Designing a minibinder against ribosomal protein bL12

The target is bL12, a protein of the large ribosomal subunit in Petrotoga mobilis. The site spans two mostly helical regions, one near the N-terminus and one in the lysine-rich C-terminal portion.

Target sequence: MTKEELINEIKNMTVGELAELVKALEDEFGVSAAAPVMAAVPGVAGVSPAQQEEEKTDFKVVLKGFGDKKIGVIKVVREITNLGLKEAKDLVEKAGTPDAVIKEGVPKEEAEEIKKKLEEAGAEVELK

Starting binder, with 93 residues and three helices: SPEEVAQYEEAVALAEIMEKVARDEIEKLDRALAELGDPGGEEARRLRTKKINVEAVLVIVEKARRDADRGKVVEAGEILERLIEILDVVLRA

Every structure and outcome here is computed, and none has been checked by experiment. Each trial edits the current lead, the best design so far.

The first trial pairs I60L in helix 2 with I79R in helix 3. The binder's Ile60 rests against the target's Leu18 and Leu21, and its Ile79 against Leu18 and Ala19. The pair neither helps nor hurts predicted binding, so the starting design stays. The variant cannot be placed reliably on the target, leaving no contacts to interpret.

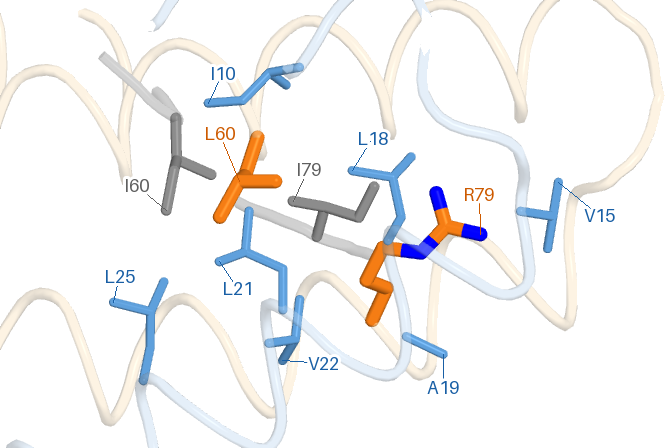
I60L and I79R, with old side chains in gray, new ones in orange, and target residues including Leu18, Ala19 and Leu21 in blue. Throughout, dashed lines are the polar contacts of just the one model drawn; some don't hold up in repeat predictions, and the text doesn't count them.

Next, I60A shortens the same isoleucine, while A93Q changes the binder's last residue, which has no stable contact. Predicted affinity improves, and both edits are kept. Ala60 grazes the target's Ile10 and Leu21, and Gln93 its Phe29. Less bulk at position 60 may let the helices settle together, though either edit could be responsible.

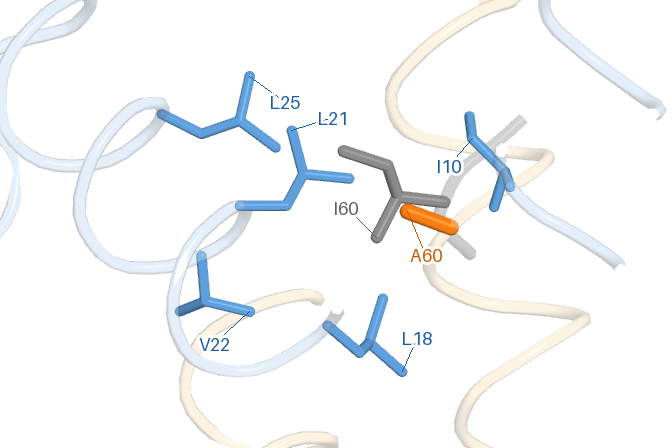
I60A beside target Ile10, Leu18 and Leu21.

V21E puts an acid in helix 1, where valine brushes the target's Lys75 and Arg78. Modelled binding appears enhanced, making this the current lead. Glu21 forms a salt bridge with Arg78, which in this pose probably outweighs repulsion from the target's nearby Glu79.

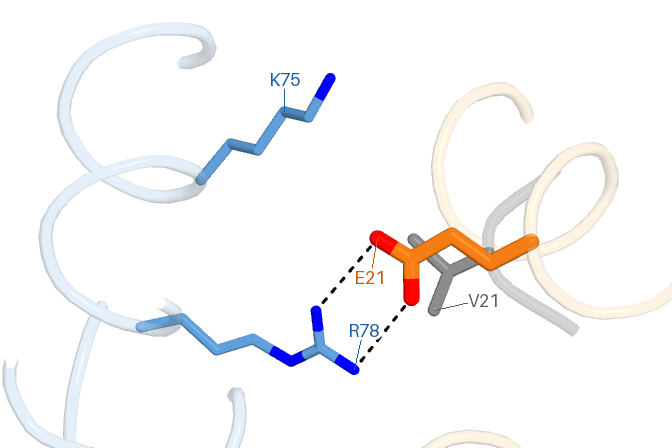
V21E with target Lys75 and Arg78.

V59M lengthens a helix 2 residue lying against target Ile7 and Ile10, and K72Y replaces a loop lysine with no lasting partner. The predicted interaction is essentially unaffected, and neither edit is kept. Met59 also reaches target Lys3 and Leu6, and Tyr72 meets target Val15, so extra contact need not mean a better design.

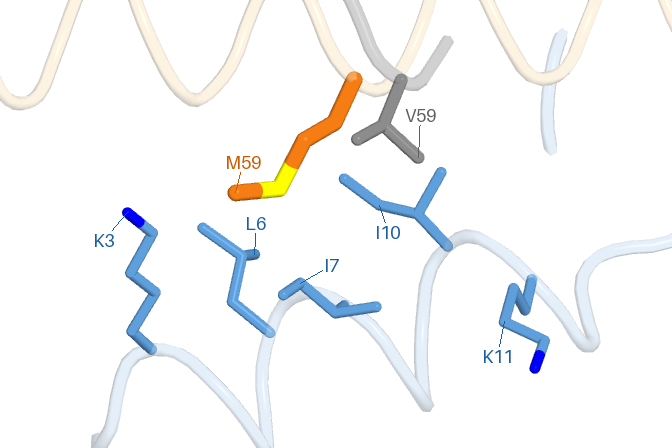
V59M among target Lys3, Leu6, Ile7 and Ile10.

I52F, A56V and I84A come together. The binder's Ile52 has no regular contact, its Ala56 skims target Leu6 and Ile10, and its Ile84 leans on target Leu85. The trio seems to enhance predicted affinity slightly and is carried forward. The pose shifts, with Phe52 on target Leu6, Val56 on target Leu25, and Ala84 just reaching target Ile71 and Lys75. Fuller hydrophobic packing along helix 2 is one possible explanation.

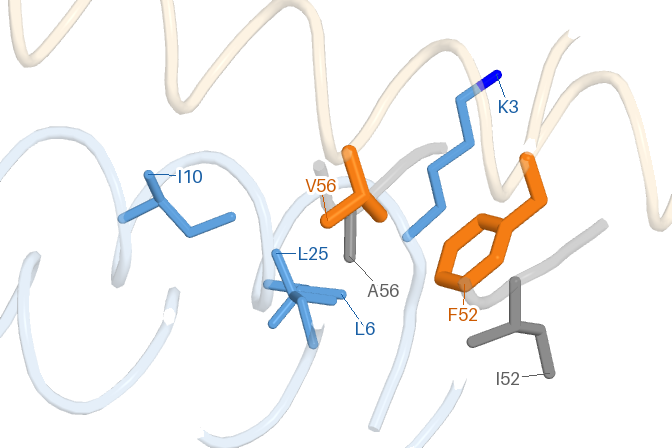
A56V and I52F near target Leu6, Ile10 and Leu25.

V56A and V59T alter two binder valines, the first touching target Leu25 and the second Ile7 and Ile10. They hurt predicted binding badly and are dropped. The binder moves, and Ala56 loses Leu25, while Thr59 stays against both isoleucines. Removing bulk and setting a hydroxyl against an oily surface could each contribute.

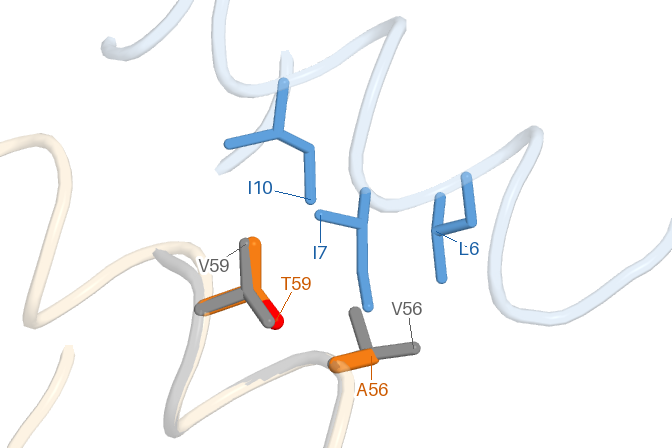
V59T and V56A by target Leu6, Ile7 and Ile10, with the old binder overlaid on the new pose.

E16W replaces a helix 1 glutamate that forms a salt bridge with target Lys86. Computed affinity is about unchanged, so glutamate stays. Trp16 lies against target Lys89, perhaps trading a charge pair for packing of similar worth.

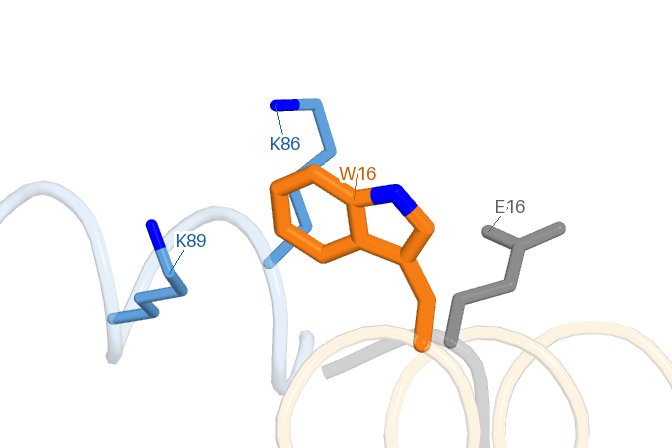
E16W with target Lys86 and Lys89.

One position along, I17D changes an isoleucine nestled against target Ile74, Leu85 and Lys89. Modelled binding appears greatly diminished, and the edit is discarded. Asp17 forms salt bridges with target Lys70 and Lys89 but sits near the target's Glu93. The new charge pairs apparently cannot repay that repulsion and the lost hydrophobic contacts.

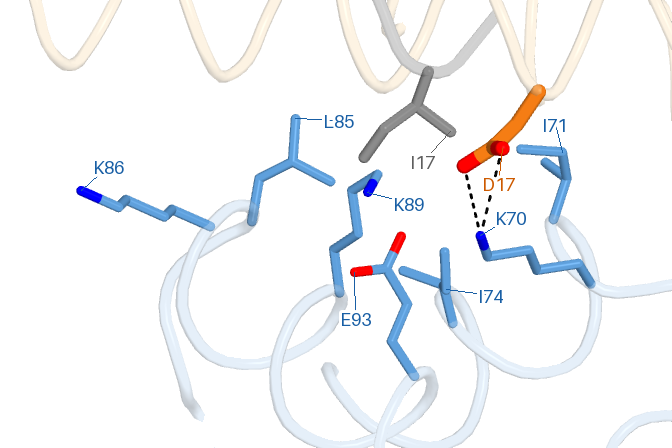
I17D among target Lys70, Ile74, Leu85, Lys89 and Glu93.

A60G removes a binder methyl group in light contact with target Ile10 and Leu18. The predicted interaction suffers, so alanine remains. Gly60 has the same faint contacts, which leaves the loss unexplained locally. Glycine's flexibility may weaken helix 2.

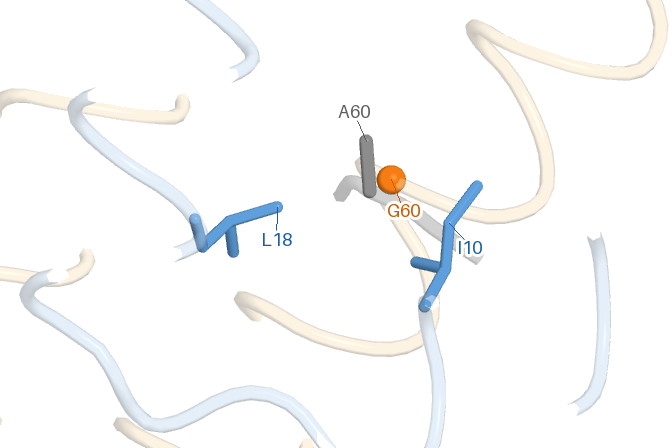
A60G beside target Ile10 and Leu18.

V59M returns, now with E81A. The binder's Val59 touches target Ile7 and Ile10, and its Glu81, in helix 3, pairs with target Lys75. The edits seem to leave predicted affinity intact and are not adopted. Met59 again extends to target Lys3 and Leu6, while Ala81 holds Lys75 through a backbone hydrogen bond. The salt bridge looks dispensable in this combination.

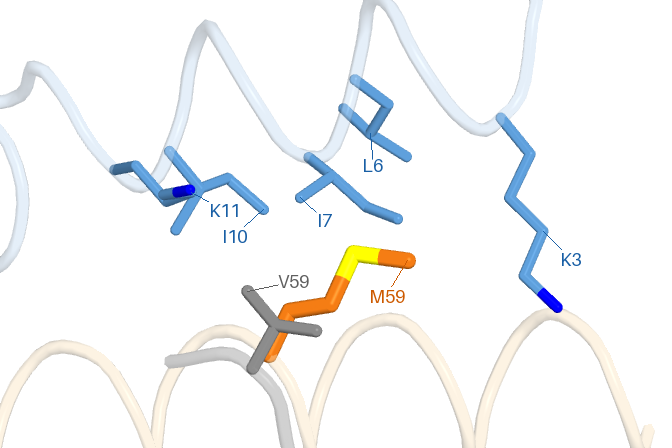
V59M with target Lys3, Leu6, Ile7 and Ile10.

L14I changes a helix 1 leucine resting on target Lys75, and F52A removes the ring that meets target Leu6. Together they neither help nor hurt predicted binding, and the current lead stands. In a shifted pose, Ile14 contacts target Ile71 and Leu85, possibly offsetting the contact that Ala52 no longer makes.

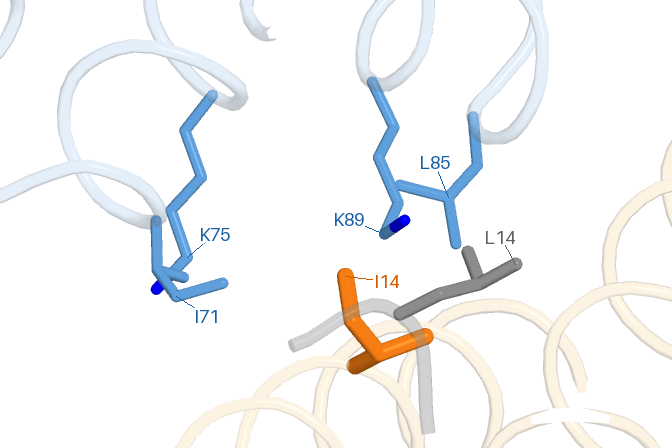
L14I near target Ile71, Lys75 and Leu85.

K63E reverses a charge in helix 2, where lysine lies along target Lys11, Met13 and Leu18 and hydrogen bonds to the Met13 backbone. Expected affinity is roughly unchanged, and lysine is retained. Glu63 loses Met13 but still touches the other two, suggesting that the hydrogen bond is not essential.

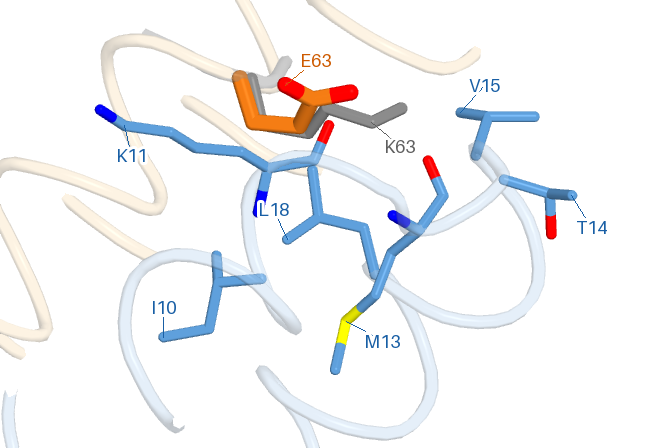
K63E beside target Lys11, Met13 and Leu18.

L14W enlarges the binder leucine next to target Lys75. Modelled binding is probably diminished, and the edit is left behind. Trp14 touches target Ile71, Lys75 and Leu85, but the binder's Ile17 loses target Ile74 and its Glu16 loses target Lys86. The large ring may be displacing its neighbors.

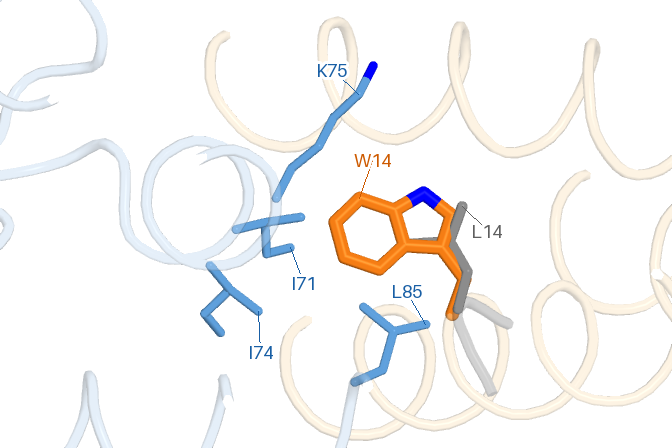
L14W among target Ile71, Ile74, Lys75 and Leu85.

E21V restores the starting valine, alongside A64G in helix 2. By now the binder's Glu21 touches target Ile71 and pairs with Lys70, close to the target's Glu93, while binder Ala64 grazes target Leu18. The predicted interaction benefits greatly, and both edits join the current lead. Val21 meets target Ile71 and Lys89, and Gly64 still grazes Leu18. The binder's Glu10 and Glu16 switch their salt bridges to target Lys75 and Arg78. Neither edit is tested alone, but the preference at position 21 may depend on how helix 1 sits.

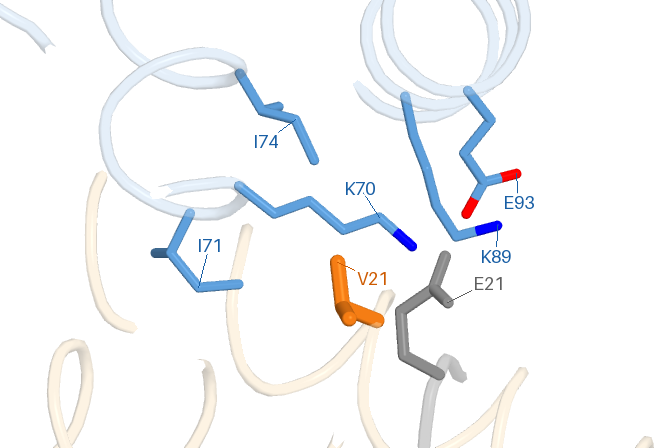
E21V with target Lys70, Ile71, Lys89 and Glu93.

V21D, R82Y and I86W change that valine and two helix 3 residues. The binder's Arg82 touches target Val22 and forms a salt bridge with Glu26, while its Ile86 sits against target Leu25, Glu26 and Phe29. The set seems to diminish predicted affinity sharply and is rejected. The pose changes: Asp21 pairs with target Arg78, Tyr82 hardly reaches the arginine's partners, and Trp86 adds target Val22. Lost packing at 21, the broken bridge at 82 and crowding at 86 are all plausible causes.

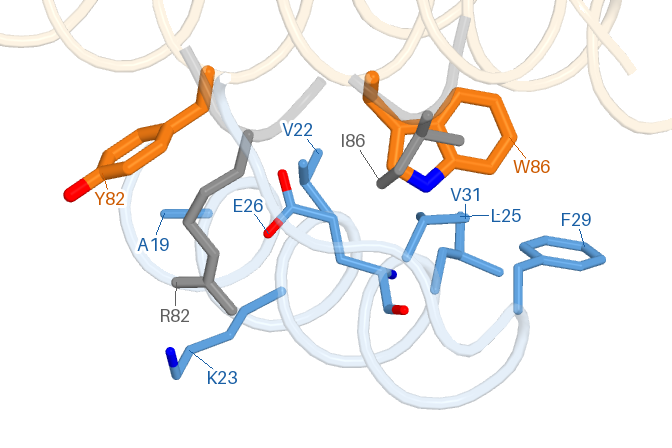
I86W and R82Y near target Val22, Leu25, Glu26 and Phe29.

R82D changes only the binder arginine paired with target Glu26. It hurts predicted binding severely, so arginine stays. Asp82 still touches target Val22 and Glu26, but acid now faces acid, and helix 1 loses its bridges to target Lys75 and Arg78. Turning attraction into repulsion is the likely cause.

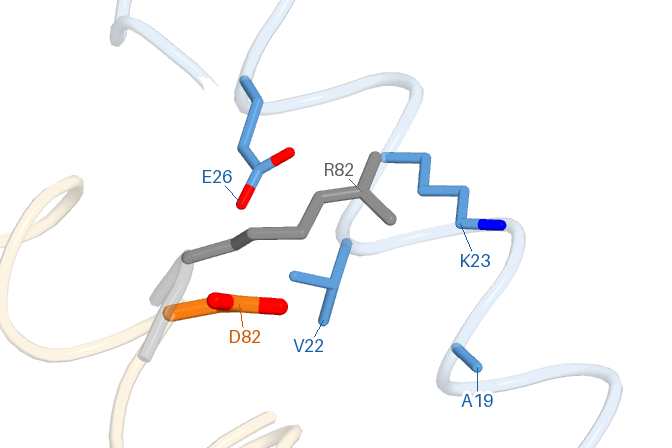
R82D beside target Val22 and Glu26.

The best design overall carries I52F, A56V, I60A, A64G, I84A and A93Q. It has a confidently modelled interface and is predicted to bind far better than the start.

Final sequence: SPEEVAQYEEAVALAEIMEKVARDEIEKLDRALAELGDPGGEEARRLRTKKFNVEVVLVAVEKGRRDADRGKVVEAGEILERLAEILDVVLRQ

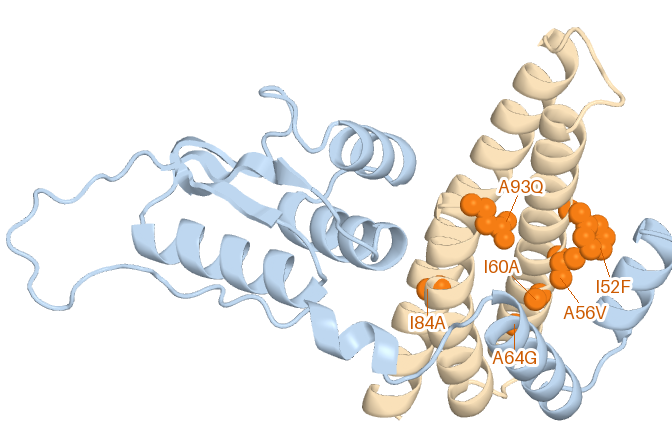
The final complex, with the target in pale blue, the binder in pale orange, and side chains that differ from the start as orange spheres.

Against the target's N-terminal helices, the predictions favor hydrophobic binder residues of moderate size: valines at 56 and 59, isoleucine at 86, and a small alanine at 60. Support for the first three comes from combined edits. They also favor arginine at binder position 82, opposite target Glu26. Against the C-terminal region, they favor hydrophobic Ile17 in helix 1 and, in the final pose, Val21, with nearby binder acids facing target Lys75, Arg78 and Lys89.

Binder positions 16 and 63 look tolerant of the substitutions tried. The predictions argue against aspartate at 17 or 82, glycine at 60, alanine at 56 combined with threonine at 59, and probably tryptophan at 14.